Scientist: The target is the regulatory protein TetR, with this sequence: MGVSAAETAKKHEEILDKSIRLFRQDGLNVSVGEVMKAAGLTHGPFYNHFSSKEALIVEALTRAMDRGSSELEEYPKTERGRRDYLDTYLSSAHASDLKGGCTIAALAVEVAREPAIAKPFTEKLKETIATFSEHFPWARGKRQARGLAIHAFSSMVGAVILARAVDDPVFAREILDETRKRIG

The starting binder is this minibinder: DELKRLKKIIKRLQEILYALRERLRKLRRLIAENKGSPDGKKYEAEYAFVLFIYKKLERVFARYLIAKSKVKKKKKKGKKGKKDKKDKKDKDK

The two are predicted to dock like this:
Amino acid sequence: MGVSAAETAKKHEEILDKSIRLFRQDGLNVSVGEVMKAAGLTHGPFYNHFSSKEALIVEALTRAMDRGSSELEEYPKTERGRRDYLDTYLSSAHASDLKGGCTIAALAVEVAREPAIAKPFTEKLKETIATFSEHFPWARGKRQARGLAIHAFSSMVGAVILARAVDDPVFAREILDETRKRIG
Amino acid sequence: DELKRLKKIIKRLQEILYALRERLRKLRRLIAENKGSPDGKKYEAEYAFVLFIYKKLERVFARYLIAKSKVKKKKKKGKKGKKDKKDKKDKDK
């Protein structure tokens, strides 16, 4: 009896889940061998699932960005929903959670060094910004709402990046709290 | 010791906060799937409570990160002070 299509699909999803967690924690230079080991597999089956490491990265990244947008859309389309989303995002608990936290905050700098990844990243980021702008109430006009949403999104992602990088938890808290306050 | 105890508490808080975030995600989906029903109202009440607990607990977590940092700095300064005193004693000999 050979491996079923269902078993192959399950292994594929597991490789994606393990890889994105490793990429978020350790960056895009994590080897195929390390990813496969984390998934409980040898290196050999990798090419049954992905044509290249680059293909793995693109699929894992875009899937994680889609999940982030879907989670955002689960919040109510109200000022209260926006506040709850921002409060949760700009928390010390989220900032400290590299493996399970925001994929964009973890990987945007890495993507800037990888031209082949940058194109699918750009397409997904445009979708994420559109979702963030259109889902929550920001302003009456679409252009002003989009500008406010871009500013807020850039600020919250930047705050998490900085909070993760500094070796000073008082300062990290200040960065998160001041950013949350100024967004409104 | 104090540093080891703080690290243990921080790890435990990380696990709890992760579980609360996952519960909040599930509740948001359940609320959306049950909009306008009695089950939806039940999930909304639970969501508000879990979110309240999450916000309080993440502030506690932040205080423990700060406490750990302060203990680490005192330990590092104490070791430097002992080393400086030892080097001074050896020099005077």
């Amino acid at each position: 009896m050979g491996v079923s299509a269902a078993e192959t699909a399950k292994k594929h999803e597991e490789i994606l889940d393990k890889s994105i967690r490793l990429f978020r924690q350790d960056g895009l230079n994590v080897s195929v061998g390390e990813v496969m080991k984390a998934a409980g597999l040898t290196h050999g089956p990798f090419y049954n699932h992905f044509s290249s490491k680059e293909a793995l990265i693109v699929e894992a990244l875009t899937r994680a960005m889609d999940r982030g947008s879907s989670e955002l859309e689960e919040y109510p389309k109200t000022e209260r929903g926006r506040r709850d989303y921002l409060d949760t995002y700009l928390s010390s608990a989220h900032a400290s959670d590299l493996k399970g936290g925001c994929t964009i905050a973890a990987l945007a700098v890495e993507v800037a060094r990888e031209p082949a990844i940058a194109k699918p990243f750009t397409e997904k980021l445009k979708e994420t910004i559109a979702t963030f702008s259109e889902h929550f109430p920001w302003a009456r006009g679409k252009r002003q709402a989009r500008g406010l949403a871009i500013h807020a999104f850039s600020s919250m992602v930047g705050a998490v990046i900085l909070a993760r990088a500094v070796d000073d938890p008082v300062f990290a808290r200040e960065i998160l709290d001041e950013t949350r306050k100024r967004i409104g | 010791d104090e540093l080891k105890r703080l690290k243990k508490i921080i790890k435990r808080l990380q696990e709890i906060l992760y579980a609360l975030r996952e519960r909040l995600r599930k509740l948001r989906r359940l609320i959306a799937e049950n909009k306008g029903s009695p089950d939806g109202k039940k999930y909304e009440a639970e969501y508000a409570f879990v979110l309240f607990i999450y916000k309080k607990l993440e502030r506690v977590f932040a205080r423990y990160l700060i406490a750990k940092s302060k203990v680490k700095k005192k330990k590092k300064k104490g070791k430097k002070g002992k080393k400086d005193k030892k080097d001074k004693k050896d020099k005077d000999k």

All structures and effects here are predicted, and none rests on measured binding.

Is a variant with Leu51→Ala, Lys55→Thr, Glu58→Gly and Phe61→Tyr something I'd regret ordering, binding-wise?

Colleague: Probably; predicted binding gets far worse. In the starting binder's second helix, Leu51 rests against the target's Asp84 and Lys55 pairs with its Asp87. Glu58 reaches the target's Ser91, Ser92 and Arg173, while Phe61 covers Ser92, Ala93 and Ser96. The variant has no reliable placement on the target, and the loss can't be assigned to any one edit.

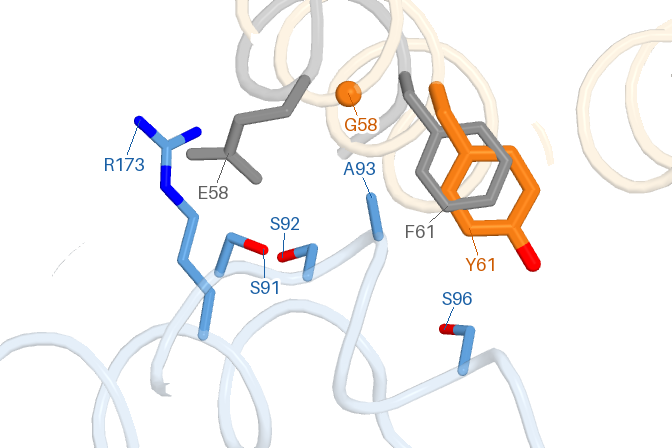
Glu58→Gly and Phe61→Tyr near the target's Ser91, Ser92, Ala93, Ser96 and Arg173, with old side chains gray, new ones orange and target residues blue. In every panel, a dashed line is a polar contact in that particular model; some don't hold up in repeat predictions, and the text doesn't count them.

Scientist: Is the variant with Leu51→Lys, Tyr54→Asn, Ala62→Trp and Ser69→Leu a weaker or stronger partner?

Colleague: Weaker than the start, the prediction says. Lys51 forms a salt bridge with the target's Asp84, Trp62 reaches its Pro169 and Arg173, and Leu69 lies against Asp168 and Pro169. But Asn54 gives up the tyrosine's contacts with the target's Thr88 and Ser91, and the binder's Lys55 lets go of Asp87. Those losses may outweigh the gains.

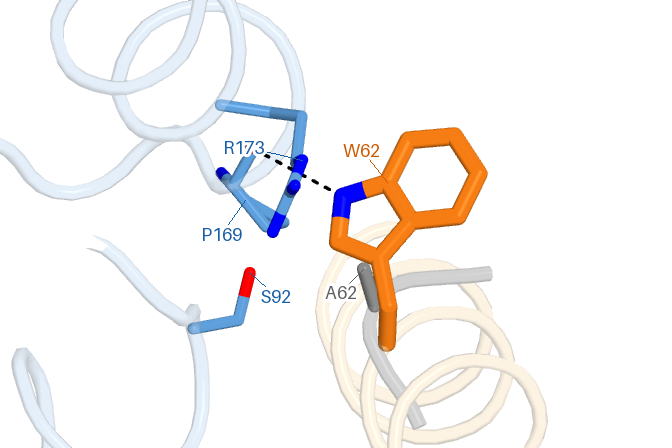
Ala62→Trp beside the target's Ser92, Pro169 and Arg173.

Scientist: Would Phe61→Asn alone leave the binder binding any differently?

Colleague: Yes, far more weakly in the model. The ring lies across the target's Ser92, Ala93 and Ser96, and with asparagine there the binder finds no convincing position. A small polar side chain probably can't replace that nonpolar cover.

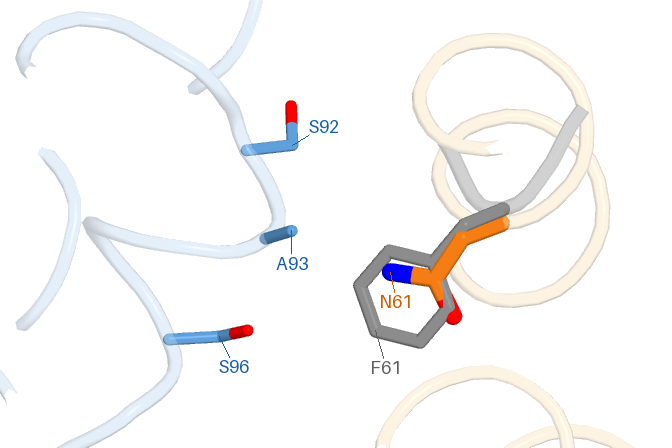
Phe61→Asn next to the target's Ser92, Ala93 and Ser96.

Scientist: Would I regret ordering Glu58→Lys?

Colleague: Probably; computed binding drops sharply. The glutamate forms a salt bridge with the target's Arg173 and a hydrogen bond to the backbone of Ser92. Lysine would put a positive charge near that arginine, which plausibly explains why no dependable complex emerges.

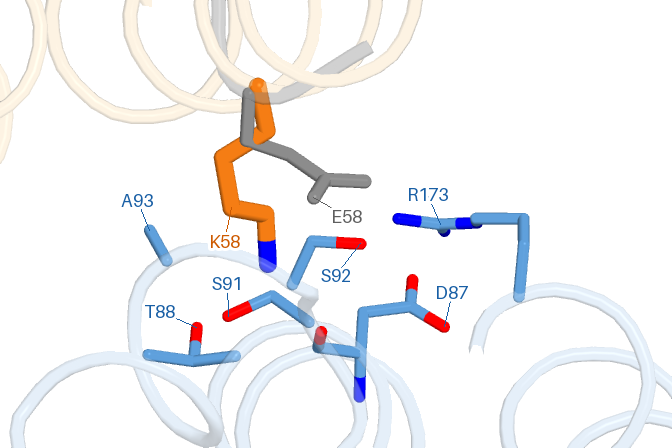
Glu58→Lys, laid onto the earlier design's pose, among the target's Asp87, Thr88, Ser91, Ser92, Ala93 and Arg173.

Scientist: Does Leu65→Tyr make a weaker or stronger partner?

Colleague: A weaker one, as predicted. The leucine only grazes the target's Ser96 and Pro169, yet with tyrosine the binder's placement becomes uncertain. The larger ring may not fit, though such light contacts don't establish that.

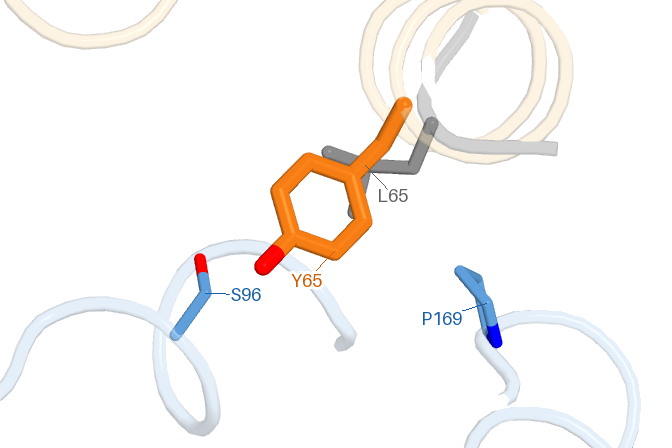
Leu65→Tyr near the target's Ser96 and Pro169.

Scientist: Would Phe61→Leu change how well it binds?

Colleague: No, predicted binding is essentially the same. Leucine keeps the contact with the target's Ala93 but loses Ser92 and Ser96, while the binder's Gln14 picks up a hydrogen bond to Ser96. Set beside asparagine, this suggests that nonpolar character matters more here than the ring itself. Phe61 stays.

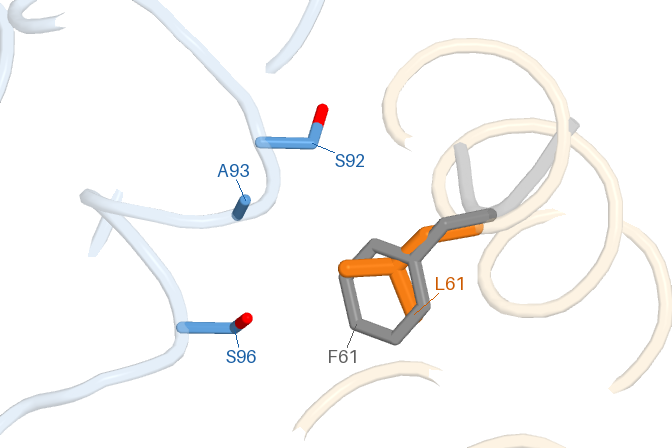
Phe61→Leu with the target's Ser92, Ala93 and Ser96.

Scientist: Would I regret ordering Arg25→His, Tyr47→Met, Glu58→Lys and Arg59→Gln together?

Colleague: Probably; modelled binding is far worse, with no trustworthy arrangement of the pair. Before the edits, Arg25 leans on the target's Glu71, Tyr47 brushes its Tyr75 and Asp84, and Arg59 pairs with its Asp177. Glu58→Lys causes a large drop by itself, so we learn little about the other edits.

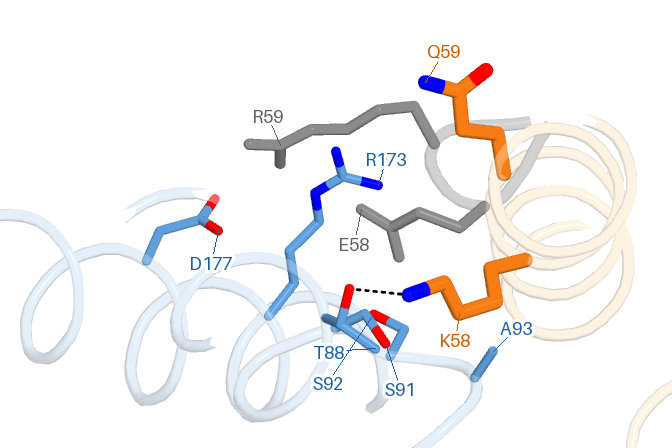
Glu58→Lys and Arg59→Gln near the target's Thr88, Ser91, Ser92, Ala93, Arg173 and Asp177.

Scientist: Is the Tyr54→Phe variant a weaker or stronger partner?

Colleague: Stronger, by prediction, and it becomes the best design so far. Tyrosine sits against the target's Thr88 and hydrogen-bonds to Ser91. Phenylalanine has no hydroxyl to make that bond, but nestles against Thr88, Ser91 and Ala93. Closer nonpolar packing seems to be worth more here than the hydrogen bond.

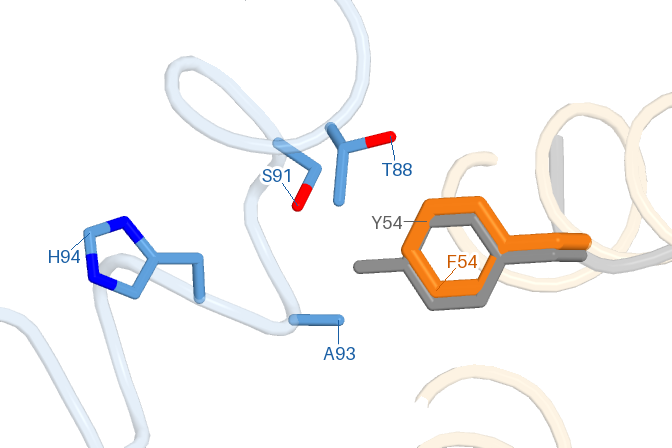
Tyr54→Phe among the target's Thr88, Ser91, Ala93 and His94.

Scientist: With Phe54 in place, would Arg25→Lys make any difference?

Colleague: Essentially none to computed binding. The arginine, on the first helix, rests against the target's Glu71, whereas lysine just skims Glu74. The Glu71 contact appears dispensable, but nothing is gained, so Arg25 stays.

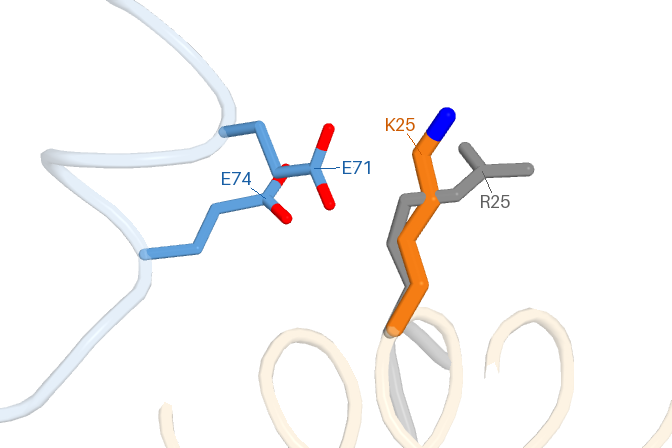
Arg25→Lys near the target's Glu71 and Glu74.

Scientist: Is Glu58→Asp an edit I'd regret ordering?

Colleague: No, it greatly improves predicted binding, and the best design so far now carries both Phe54 and Asp58. Aspartate keeps the salt bridge to the target's Arg173 and the hydrogen bond to the Ser92 backbone. It adds a bond to the Ala93 backbone and lies against Ser92 as well as Ser91. Being one carbon shorter, it probably holds its carboxylate where neighbouring backbone NH groups can both donate to it. The binder's Arg59 also stops pressing on Arg173.

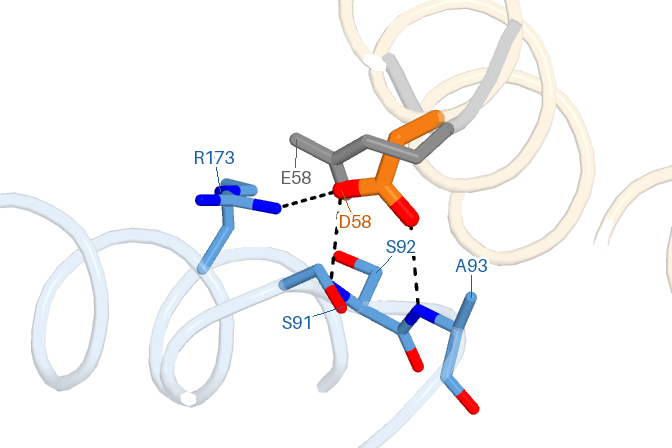
Glu58→Asp with the target's Ser91, Ser92, Ala93 and Arg173.

Scientist: Do Tyr18→Gln, Arg59→Lys, Tyr64→Glu and Lys72→Arg together make a weaker or stronger partner?

Colleague: Neither, the model suggests, so they aren't kept. Position 18 loses a faint contact with the target's Asp97, and positions 64 and 72 have no lasting contact before or after. Lys59 gives up the salt bridge to the target's Asp177 but also escapes the like charge of Arg173, and those effects may cancel.

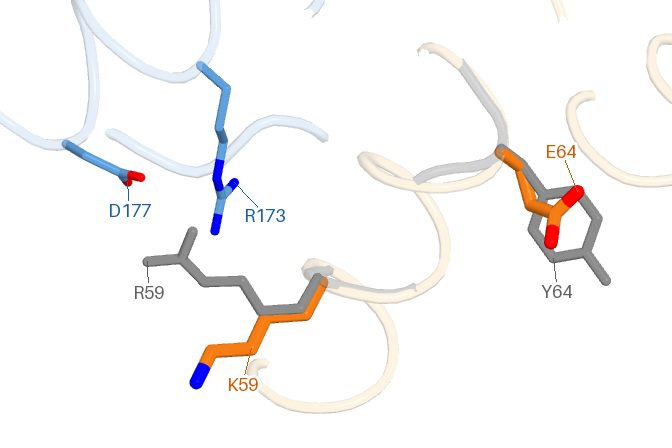
Arg59→Lys and Tyr64→Glu, shown with the target's Arg173 and Asp177.

Scientist: Would Tyr18→Gln on its own bind any differently from the best design so far?

Colleague: No, it's expected to bind about as well. Either side chain only brushes the target's Asp97, so the position seems peripheral. The binder's Arg21 gains contact with the target's His94, to no evident benefit, and Tyr18 stays.

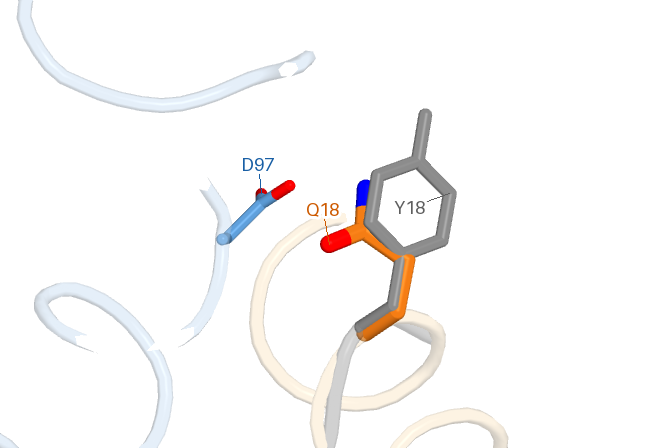
Tyr18→Gln near the target's Asp97.

Scientist: Would I regret ordering Asp58→Leu?

Colleague: Probably; predicted binding falls steeply, and the binder no longer docks convincingly. Leucine is close to aspartate in shape, but it can neither accept hydrogen bonds from the target's Ser92 and Ala93 backbone nor pair with Arg173. Filling the space is apparently not enough.

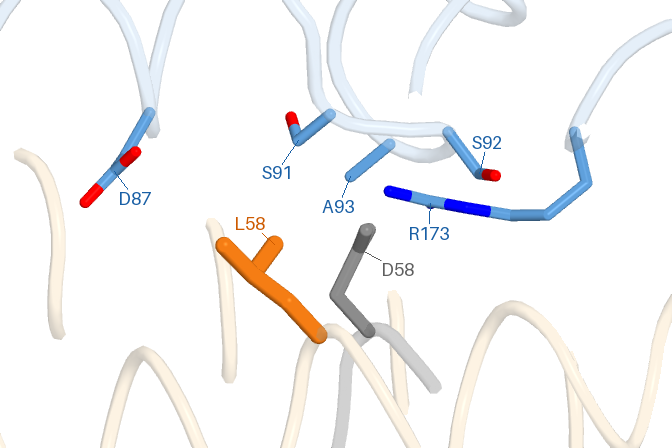
Asp58→Leu among the target's Asp87, Ser91, Ser92, Ala93 and Arg173.

Scientist: Is the Ile66→Val variant weaker or stronger?

Colleague: Apparently neither, in the prediction. Both residues sit against the target's Pro169 and Val170, so the smaller one seems sufficient for this nonpolar patch. The binder's Arg25 also gains a salt bridge with the target's Glu71, but Ile66 stays.

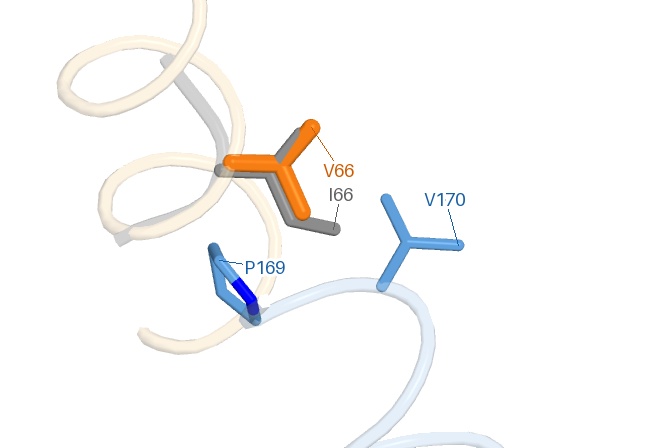
Ile66→Val beside the target's Pro169 and Val170.

Scientist: Would Arg28→Leu, Arg29→Lys, Asp58→Tyr and Ala62→Lys together change the binding?

Colleague: Yes, it's modelled as far weaker, with no credible docking. The edits remove Arg28, which holds the target's Glu71, Glu74 and Tyr75, and alter Arg29, which pairs with Glu74. They also replace the Asp58 carboxylate and put lysine where Ala62 lies near the target's Arg173. Losing Asp58 could be enough, judging by leucine there, but the effects can't be separated.

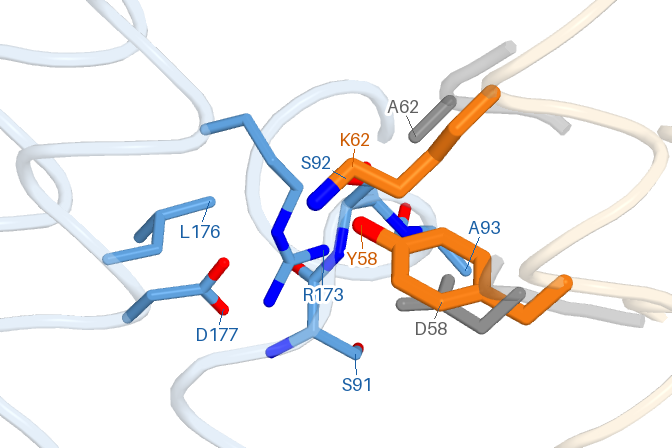
Asp58→Tyr and Ala62→Lys, laid onto the earlier design's pose, near the target's Ser91, Ser92, Ala93, Arg173, Leu176 and Asp177.

Scientist: Is Arg21→Lys with Leu51→Phe, Phe54→Met and Asp58→Arg an order I'd regret?

Colleague: Probably; computed binding is much worse. Arg58 reaches the target's Thr88 and Ser91, without the aspartate's backbone bonds or its Arg173 pairing. Met54 makes no lasting contact, and Lys21 pairs with the target's Glu71 instead of Asp97, while Phe51 still meets Asp84. The binder's Leu17 also leaves the target's Ala93, so the binder seems to have shifted, though no single edit can be blamed.

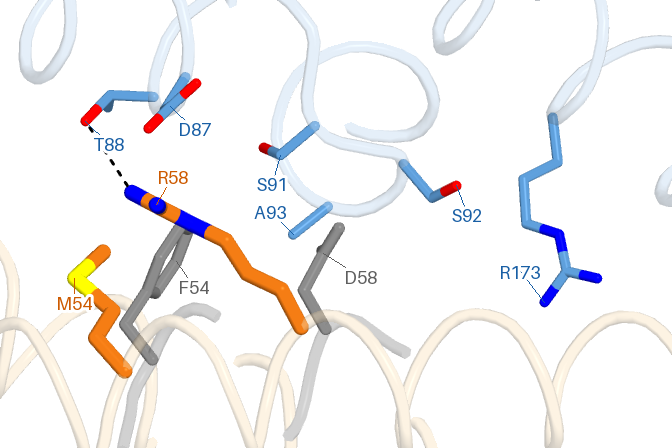
Asp58→Arg and Phe54→Met among the target's Asp87, Thr88, Ser91, Ser92, Ala93 and Arg173.

Scientist: Does Phe54→Trp give a weaker or stronger partner?

Colleague: Neither, as far as the prediction goes. Tryptophan keeps the target's Thr88 and Ser91 but loses Ala93, and the binder's Arg25 takes over from Arg28 in pairing with the target's Glu71. The site seems to accept a bigger ring without rewarding it, so Phe54 stays.

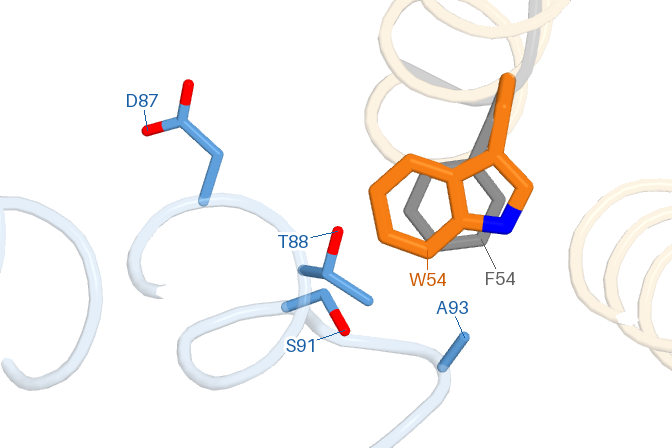
Phe54→Trp near the target's Asp87, Thr88, Ser91 and Ala93.

Scientist: Would Ala48→Asp, Leu51→Phe, Arg59→Asp and Lys72→Arg together bind any differently from the best design so far?

Colleague: Yes, more strongly by prediction, and all are kept. Asp48 and Arg72, at positions that had no lasting contact, form salt bridges with the target's Arg80 and Asp167 respectively. Phe51 extends from the target's Asp84 to Asp87. Asp59 gives up the pairing with Asp177 but attracts Arg173, which the old arginine would repel. Better charge matching is a plausible reason, although no edit is isolated, and Phe51 and Arg72 each appear in earlier variants that bring no gain.

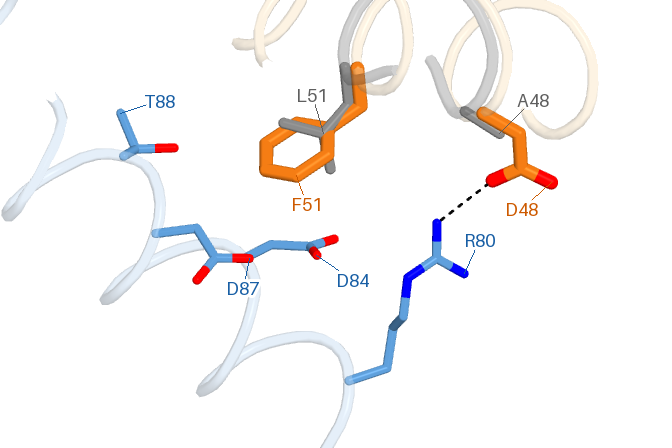
Leu51→Phe and Ala48→Asp with the target's Arg80, Asp84, Asp87 and Thr88.

Scientist: Which design is best overall?

Colleague: That one, which is predicted to bind far better than the start, with a confidently modelled interface. It carries Ala48→Asp, Leu51→Phe, Tyr54→Phe, Glu58→Asp, Arg59→Asp and Lys72→Arg, giving this sequence: DELKRLKKIIKRLQEILYALRERLRKLRRLIAENKGSPDGKKYEAEYDFVFFIFKKLDDVFARYLIAKSKVRKKKKKGKKGKKDKKDKKDKDK

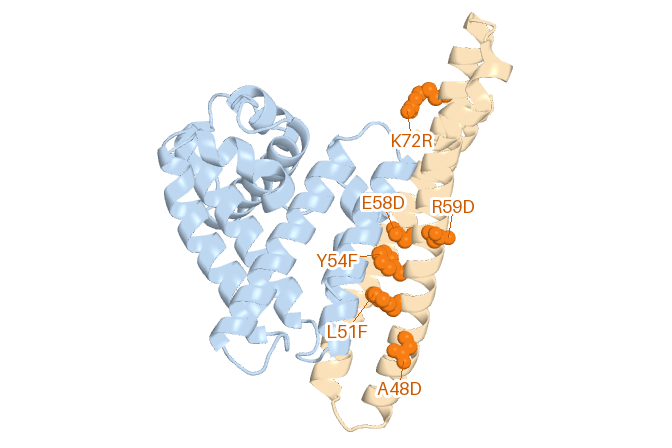
The whole final complex, with the target pale blue, the binder pale orange and side chains that differ from the start as orange spheres.

Scientist: So what does this target want from a binder?

Colleague: Above all, the predictions favor a short acidic side chain at binder position 58, meeting the target's Ser92 and Ala93 backbone and Arg173. Around it they favor nonpolar packing: phenylalanine or tryptophan at 54 against Thr88 and Ser91, phenylalanine or leucine at 61 over Ala93, and isoleucine or valine at 66 on Pro169 and Val170.

Further out they favor complementary charges, though that evidence is less direct. The binder's Asp48 and Asp59 face the target's Arg80 and Arg173, and its Lys55 and Arg72 face Asp87 and Asp167. On the first helix, Arg21 pairs with the target's Asp97, while Arg28 and Arg29 hold the region of Glu74 and Tyr75.

The predictions argue against asparagine at 61, tyrosine at 65 and, most consistently, giving up the carboxylate at 58.